Q: I'd like to go through one nanobody and its target, one step at a time. The target is an ABC transporter family protein from Alphaproteobacteria, possibly just one domain of it. Numbering runs straight along each chain, not by an antibody scheme.

Target sequence: MFEMKRVNVYRGTQHILHDIDLKILPGRFTALIGPNGSGKSTLLSSMANTVAIQSGHVELGSKQLVSYSRRELARQMAFLPQHVHTPVGMSVRELLAQGRFPWRSWLGGWSSEDEDAVSRAVALCGIEQLIDRPLQSLSGGQLQRAWIAMTLVQDTPVILLDEPTTFLDVANQLSLLDLLSVLRDAGRTVVAILHDLNQAARYADQLVMLKDGRVVAEGATQHVFNVPNIDKVFSVRSRMLDDPETGIAMCIASSWA

Starting binder sequence: QVQLVESGGGLVQAGGSLRLSCAASGRTSRLIEMGWFRQAQGKEREFVATIILRLGRAYYTNSVKGRFTISRDDATNTVYLQMNSLKPEDTAIYYCAADKGSSNGFLTSPSGVDYWGQGTQVTVSS

A model of the two together, with the target as the first chain:
């Protein structure tokens, strides 16, 4: 279980996260939502131990995050940041192989377990036809699926994803969210930054709503996803309608004229 | 409770084809995966193919890739295994299997199976 205790993060002189107290429930799909500049990426990065925390601390499994070695932490969680640098001259196969790094022994070489993990991630992400293609030859959506597959090859109980639906068309966005739901159903903890409020409400068990570096509301989606909280966080007028197929509340947002 | 009922087994000559079916009934809404395992005489039960029901994504053991295809019919909660280019070493009892999320990704280990069918014999003559 991830727990943030009075976490404060600065970027230069700017105070980005303000006394964050937050518990991420294990085996759940948690969506982080909020306006641009609310601190979502910084929050996720602090959970991934990729940004320095000024005060407070983050715990994973009742152990402080900073006390994990890089290898120990990489066995517990995988992190896909919003912006990744695509290596020149690398194939999809080579990228996925790098995701096995935490599990390979110094002298052990490439095991059958590594091969199985790559094969499973390729199948989960539906990228069999891309496996031998250079990364630079892929569309933005294909490249995103390859990076998601690399994240899955790491085979961790916790998966952190910063805006993973970017560059995907609607069909592929829904396919990815279905995949994340399957991983959650299989017992993994999924935390994702999502921009589409209705996708977040439909797919996430838990919501965390951020504004100005503070948690404004958090909890079960059905309790948190409401007109007052949407107004507080996004400053928009909204109405709630039930999806006739699923019964899940949908937000119809509008601007004030 | 979930019940799995296999059909379609039989005797076939090497190079032939068979199509196995597995119909799931009962409380099927929590099933994540369905698939096939097989057990040859004197051997342990081994993974053959599985499909994640929500995604339609399939995974195969290496010895059957390109010859076997697993598919699903969402309307009937039925999973099929199309077995082409059959070999004598494919001779086994084929078991339908399903899980509710005890596997890590794909259901490839018998220990991760929550529900088993009764099995259907496939015999491939040389």

How does the starting design sit?

A: In the model, mostly on two target helices. From CDR1, the binder's Ile32 rests against the target's Asp185. From CDR2, Ile52 touches Val182, Leu55 lies among Asp178, Leu179 and Val182, and Tyr59 covers Ser119 and Arg120. Arg54 pairs its charge with Asp178, though the target's Arg184, also positive, is close. Arg57 hydrogen-bonds to the backbone of Leu124 and to Ser175. From CDR3, Phe106 lies against Arg120, Ala123 and Leu124. The structures and the effects on binding alike are a prediction model's reasonable guesses, not measurements.

Q: Take R57F first. Besides those two hydrogen bonds, Arg57 lies against the target's Gly126, with the like-charged Arg145 nearby. How would the affinity compare?

A: Much lower than the starting design's, by prediction, so the start remains the running best. The model can't place the new complex with confidence, which leaves no new contacts to read. A likely reason is that phenylalanine's side chain is nonpolar and cannot replace arginine's hydrogen bonds.

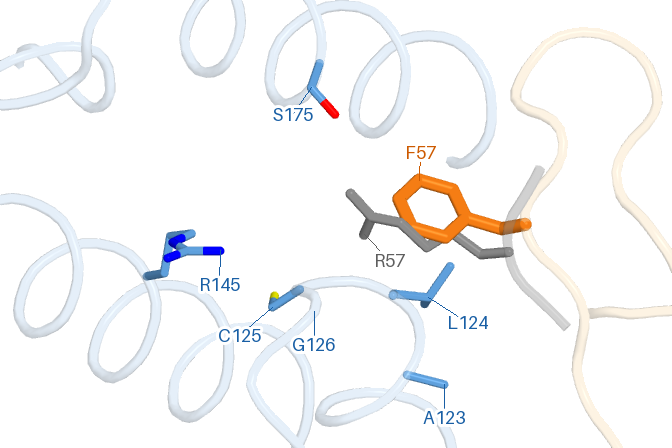
Close-up of R57F, with the old side chain in gray, the new one in orange and target residues including Leu124, Gly126 and Ser175 in blue. Here and below, any dashes link polar atoms that lie close in one sampled model; some don't hold up in repeat predictions, and the text doesn't count them.

Q: Next, L55Y + Y59W, a double replacement in CDR2. Leu55 touches Asp178, Leu179 and Val182; Tyr59 touches Ser119 and Arg120. Does the pair help or harm?

A: It harms the predicted binding, and severely. Again no reliable placement comes out. Both replacements put a larger side chain where the old one was already in contact, so crowding is a plausible cause, but this step can't say which one matters more. Neither is kept.

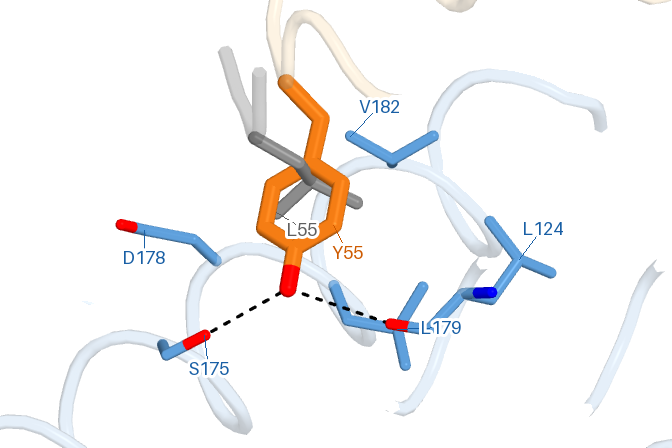
Close-up of L55Y from the paired replacement, beside the target's Asp178, Leu179 and Val182.

Q: Now I32L, in CDR1, where Ile32 rests against the target's Asp185. Would it help or hurt?

A: Neither, really: predicted binding is about the same, and the running best keeps Ile32. Leu32 still touches Asp185 and also meets Ala186. The two side chains are similar in size and equally nonpolar, which probably explains the small effect.

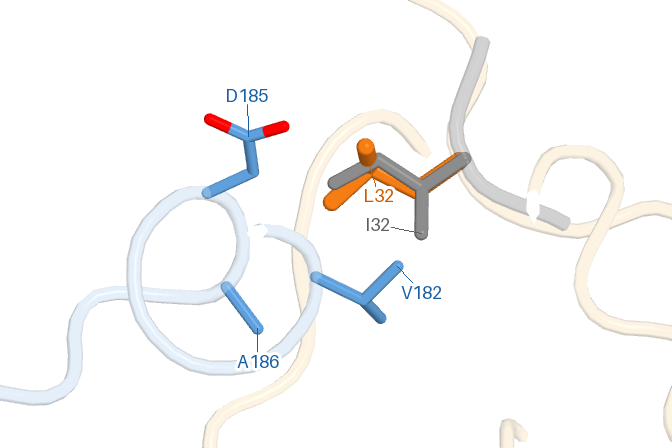
Close-up of I32L beside the target's Val182, Asp185 and Ala186.

Q: What is the impact of R57D + Y59F on binding strength? Arg57 has its hydrogen bonds to Leu124's backbone and Ser175, and Tyr59 its contacts with Ser119 and Arg120.

A: Predicted binding strength decreases by a large margin, and the running best is unchanged. The model finds no pose it trusts. Aspartate reverses the charge at 57 and is shorter, so it probably can't keep arginine's contacts. Phenylalanine only removes tyrosine's hydroxyl, but with both changed at once, the blame can't be divided.

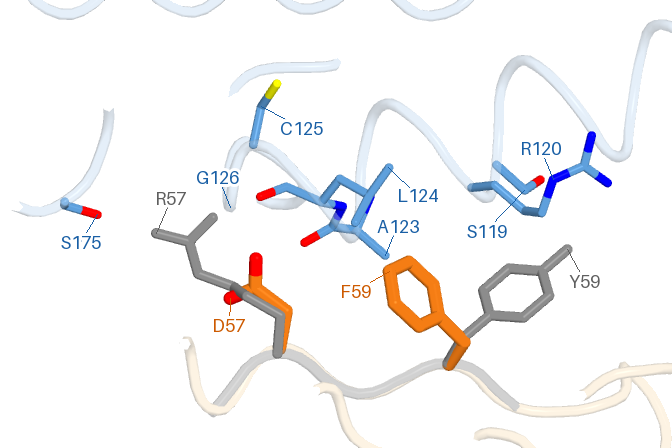
R57D + Y59F laid onto the earlier design's pose, near the target's Ser119, Arg120, Leu124 and Ser175.

Q: Moving to CDR3, consider N104R. Asn104 only grazes the target's Arg120, Asp155 and Arg188. How would the affinity compare with the running best?

A: Higher, the model predicts, so Arg104 is carried forward. Its side chain now forms a salt bridge with Asp155 and a hydrogen bond to that residue's backbone. Elsewhere, the binder's Thr108 gains a hydrogen bond to Arg120. The gain probably comes from putting a positive charge beside a negative one.

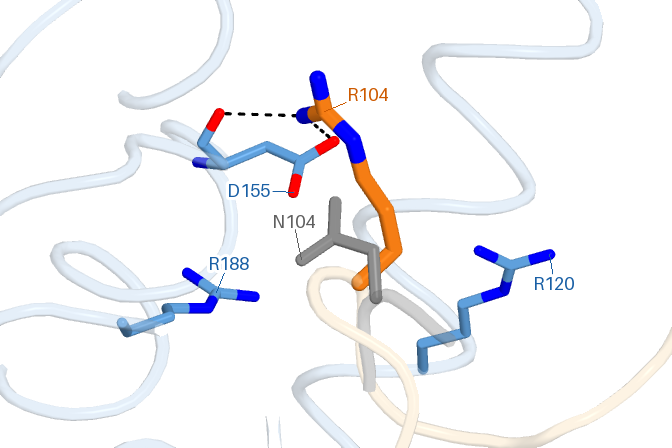
Close-up of N104R beside the target's Arg120, Asp155 and Arg188.

Q: With Arg104 in place, try R57S. Arg57 still hydrogen-bonds to Leu124's backbone and Ser175, and now lies against Leu124, Cys125 and Gly126. Help or harm?

A: It harms, according to the prediction, though less drastically than R57F did. Arg57 stays. Ser57 makes only slight contact with Ala123 and Leu124, and Thr108's hydrogen bond to Arg120 disappears too. Serine is polar but short, so it probably can't reach what arginine reaches.

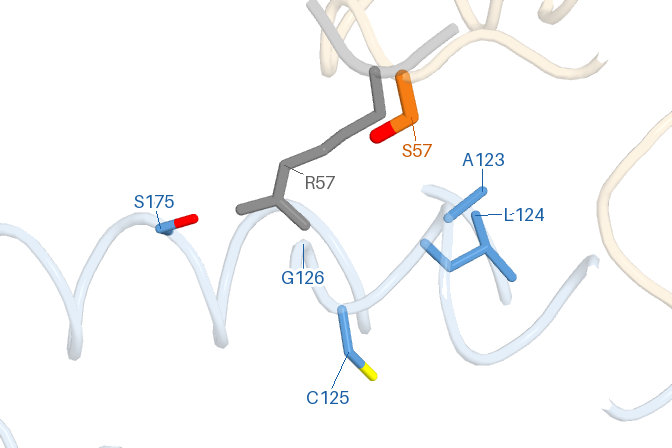
Close-up of R57S beside the target's Leu124, Cys125, Gly126 and Ser175.

Q: Then I32R + L55Y. Ile32 sits against Asp185, and Leu55 against Asp178, Leu179 and Val182. Would this pair help or hurt?

A: Hurt, and badly, in the model's estimate; the running best keeps both old residues. No confident placement results. Arg32 might have been expected to pair with the acidic Asp185, but any such benefit doesn't show. Tyrosine's extra bulk at 55 may be part of the problem, though this step doesn't isolate it.

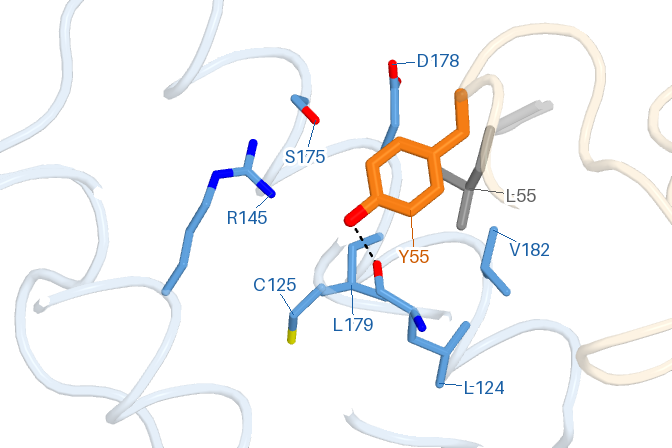
Close-up of L55Y from the paired replacement, beside the target's Leu124, Asp178, Leu179 and Val182.

Q: Identify the impact of L55W + R57N. The old Leu55 has its three helix contacts, and Arg57 its hydrogen bonds to Leu124's backbone and Ser175.

A: Predicted binding strength drops sharply, and neither replacement is kept. The model is again unsure where the binder goes. Tryptophan is much larger than leucine, and asparagine is shorter than arginine and uncharged. Either change could plausibly cost contacts, and the step can't separate them.

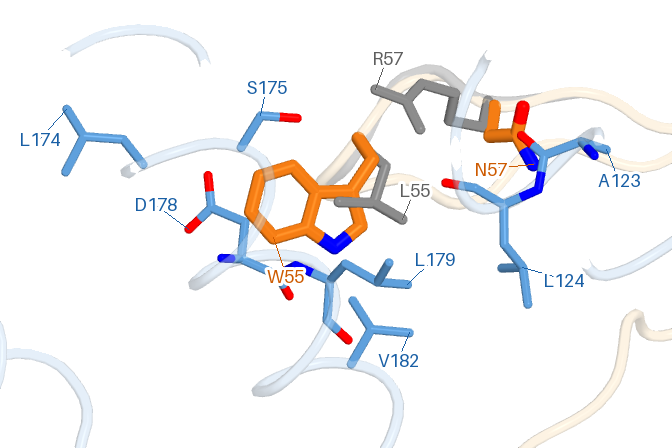
L55W + R57N laid onto the earlier design's pose, near the target's Leu124, Ser175, Asp178 and Val182.

Q: Back in CDR3, S103R sits next to Arg104. Ser103 makes a hydrogen bond to the target's Arg188 through its own backbone. How would the affinity compare?

A: Higher than the running best's, as predicted, so Arg103 joins Arg104 in the running best. The backbone hydrogen bond to Arg188 survives, and the new side chain also lies against Arg188. Two positive residues side by side is not an obvious attraction; the longer side chain's extra contact is the likelier source of the gain.

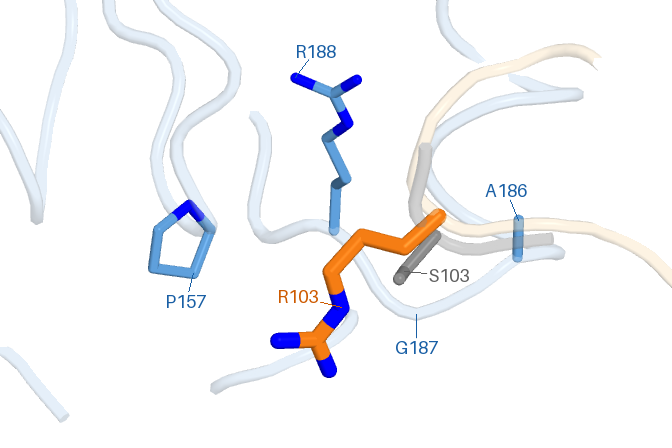
Close-up of S103R beside the target's Pro157, Ala186, Gly187 and Arg188.

Q: Now S102I + T108V, both in CDR3. Ser102 only grazes Ala186, and Thr108 currently has no steady contact with the target. Does the pair help or harm?

A: It harms predicted binding severely, and both old residues stay. Ile102 finds no steady contact, while Val108 touches Arg120. Ile52 gains Leu124 and Phe106 gains Val182, but Phe106 leaves Arg120 and Arg103 loses its backbone hydrogen bond to Arg188. Swapping two polar side chains for nonpolar ones may have shifted the loop, but which of them matters is unknown.

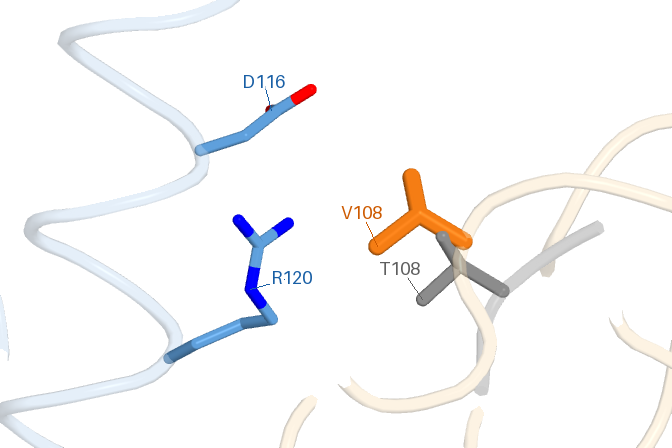
Close-up of T108V from the paired replacement, beside the target's Asp116 and Arg120.

Q: L55Y has only come with partners so far. What about L55Y alone, again taking leucine away from Asp178, Leu179 and Val182?

A: It would hurt, and the predicted loss is large. Leu55 stays. There is no trustworthy pose to examine, but this step does isolate the replacement: tyrosine at 55 is enough by itself to spoil the prediction. Its greater size and its polar hydroxyl probably suit this spot poorly.

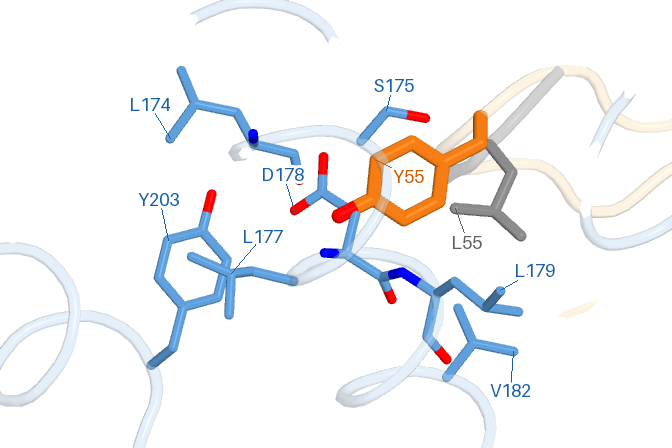
L55Y alone, laid onto the earlier design's pose, near the target's Asp178, Leu179, Val182 and Tyr203.

Q: What is the impact of L55R + G101M on binding strength? Leu55 has the same three contacts, and Gly101 in CDR3 just grazes Ala186.

A: Binding strength is predicted to fall steeply, so neither is carried forward. The model gives no confident placement. On paper, Arg55 could pair with Asp178, but that doesn't rescue the design. Arginine is longer and charged where leucine is compact and nonpolar, a likely handicap, though the much larger methionine at 101 may contribute.

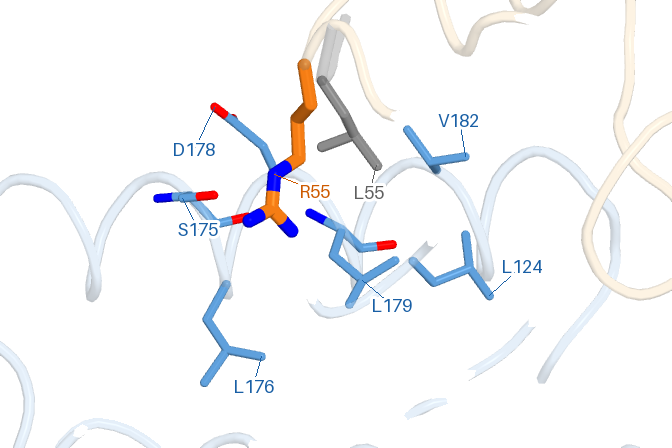
L55R from the paired replacement, laid onto the earlier design's pose, near the target's Asp178, Leu179 and Val182.

Q: Try S102G, a small change where Ser102 only grazes Ala186. How would its affinity compare?

A: Lower than the running best's, by prediction, so Ser102 stays. Gly102 grazes Ala186 just as serine did. The only other listed change is that Arg104 no longer sits close to the like-charged Arg120, which should hardly hurt. The contacts don't explain this loss.

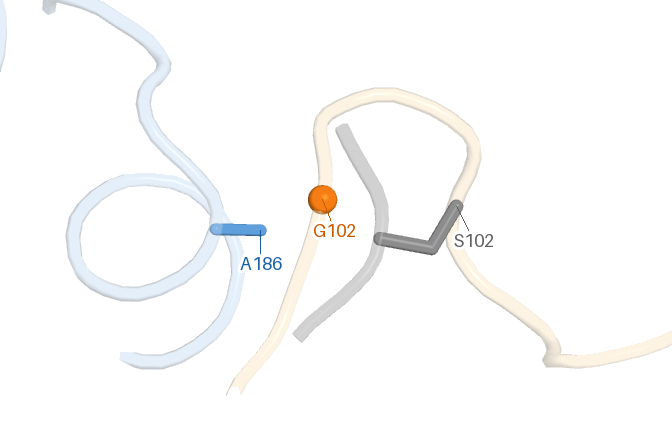
Close-up of S102G beside the target's Ala186.

Q: Next, R54K + G105L. Arg54 touches Asp178 and Val182, with a salt bridge to Asp178 and Arg184 nearby. Gly105 only grazes the target's Leu124, Leu183 and Arg188. Helpful or harmful?

A: Helpful, the model predicts, and both replacements join the running best. Lys54 still touches Asp178 and Val182 and now hydrogen-bonds to Ser181, though the salt bridge is no longer seen. Leu105 meets Leu124, Val182 and Ala186. Ile32 also reaches Ala186, and Arg103 gains a salt bridge with Asp155 and a hydrogen bond to its backbone, while Arg57 loses Ser175. Leu105's nonpolar contacts are a likely contributor, but the two replacements were not tested apart.

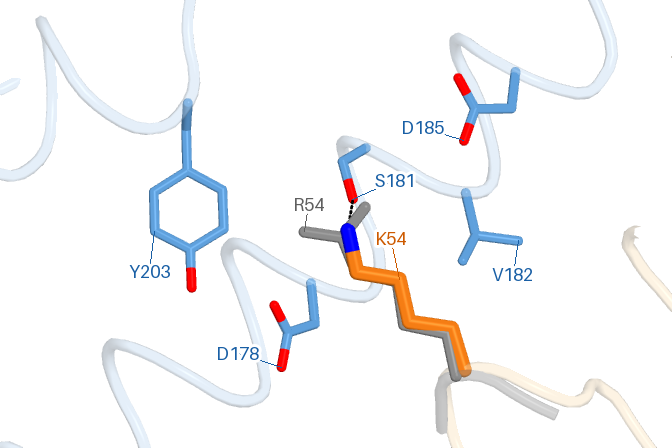
Close-up of R54K from the paired replacement, beside the target's Asp178, Ser181, Val182 and Asp185.

Q: On that design, would Y59E + R104I help or hurt? Tyr59 covers Ser119 and Arg120; Arg104 lies against Arg120 and holds its salt bridge with Asp155.

A: Hurt, in the prediction, so Tyr59 and Arg104 stay. Glu59 hydrogen-bonds to Ser119 and touches Ala123, and Ile104 still touches Arg120 and Asp155. But Ile104 has no charge to pair with Asp155, and the hydrogen bonds to Arg120 from Phe106's backbone and from Thr108 are gone. The lost salt bridge probably matters, though Glu59's share is unclear.

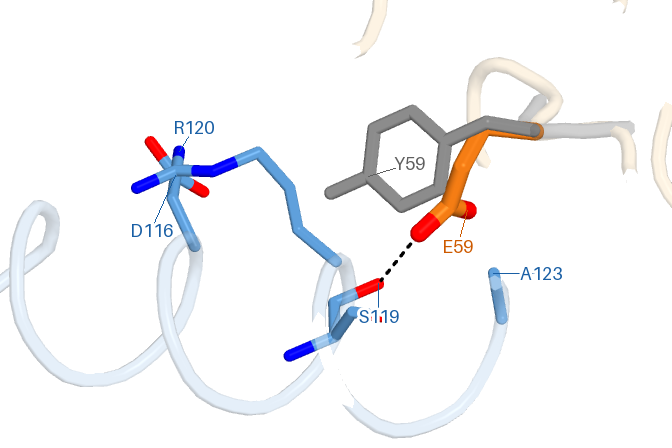
Close-up of Y59E from the paired replacement, beside the target's Asp116, Ser119, Arg120 and Ala123.

Q: R57S again, now in the new setting. Arg57 hydrogen-bonds to the backbone of Leu124 and Cys125. What happens to binding strength?

A: It is essentially unaffected, by prediction, and the running best keeps Arg57. Ser57 only grazes Ala123 and Leu124, and Arg103 loses its salt bridge with Asp155, yet the estimate hardly moves. Possibly Arg57 counts for less here, having already lost Ser175, but the contacts don't settle it.

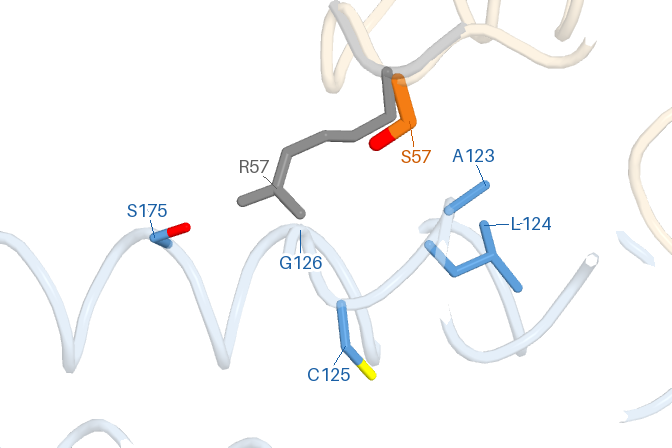
Close-up of R57S in the later design, beside the target's Ala123, Leu124, Cys125 and Ser175.

Q: So which design finishes best, and what sets it apart from the start?

A: The one carrying N104R, S103R, R54K and G105L. Its predicted binding is far stronger than the starting design's, and its modelled interface is confident.

Final binder sequence: QVQLVESGGGLVQAGGSLRLSCAASGRTSRLIEMGWFRQAQGKEREFVATIILKLGRAYYTNSVKGRFTISRDDATNTVYLQMNSLKPEDTAIYYCAADKGSRRLFLTSPSGVDYWGQGTQVTVSS

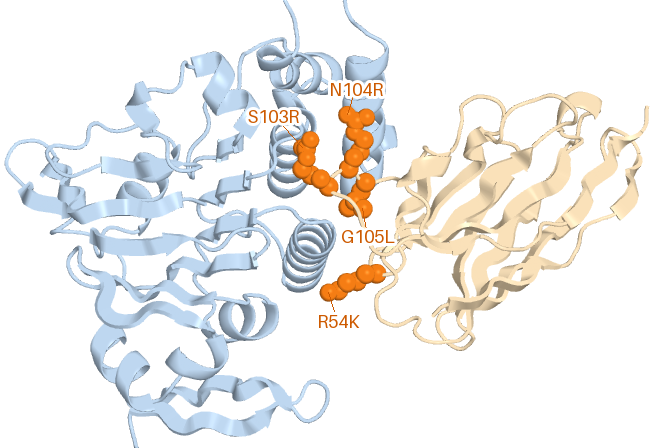
The whole final complex, target in pale blue and binder in pale orange, with the side chains that differ from the start shown as orange spheres.

Q: What does this target want from a binder?

A: The predictions favor a compact, nonpolar side chain at 55, against Asp178, Leu179 and Val182. Leucine serves; tyrosine fails even alone, and tryptophan and arginine fail in pairs. At 32, isoleucine and leucine do equally well, while arginine was seen only alongside the damaging L55Y.

Near Asp155, they favor positive charge: arginine at 104, and arginine at 103, which also lies along Arg188. Leucine at 105, against Leu124, Val182 and Ala186, and lysine at 54, beside Asp178 and Ser181, are favored as a pair, with their separate shares unknown.

Position 57 depends on its surroundings. Arginine is the safe choice, serine costs binding in one setting and not in another, and phenylalanine is best avoided. Aspartate and asparagine did badly too, but only in company. Tyrosine at 59 looks worth keeping, although each of its replacements came with a partner. Serine at 102 is also best left alone: glycine weakens the prediction for no visible reason, and isoleucine, paired with T108V, does much worse.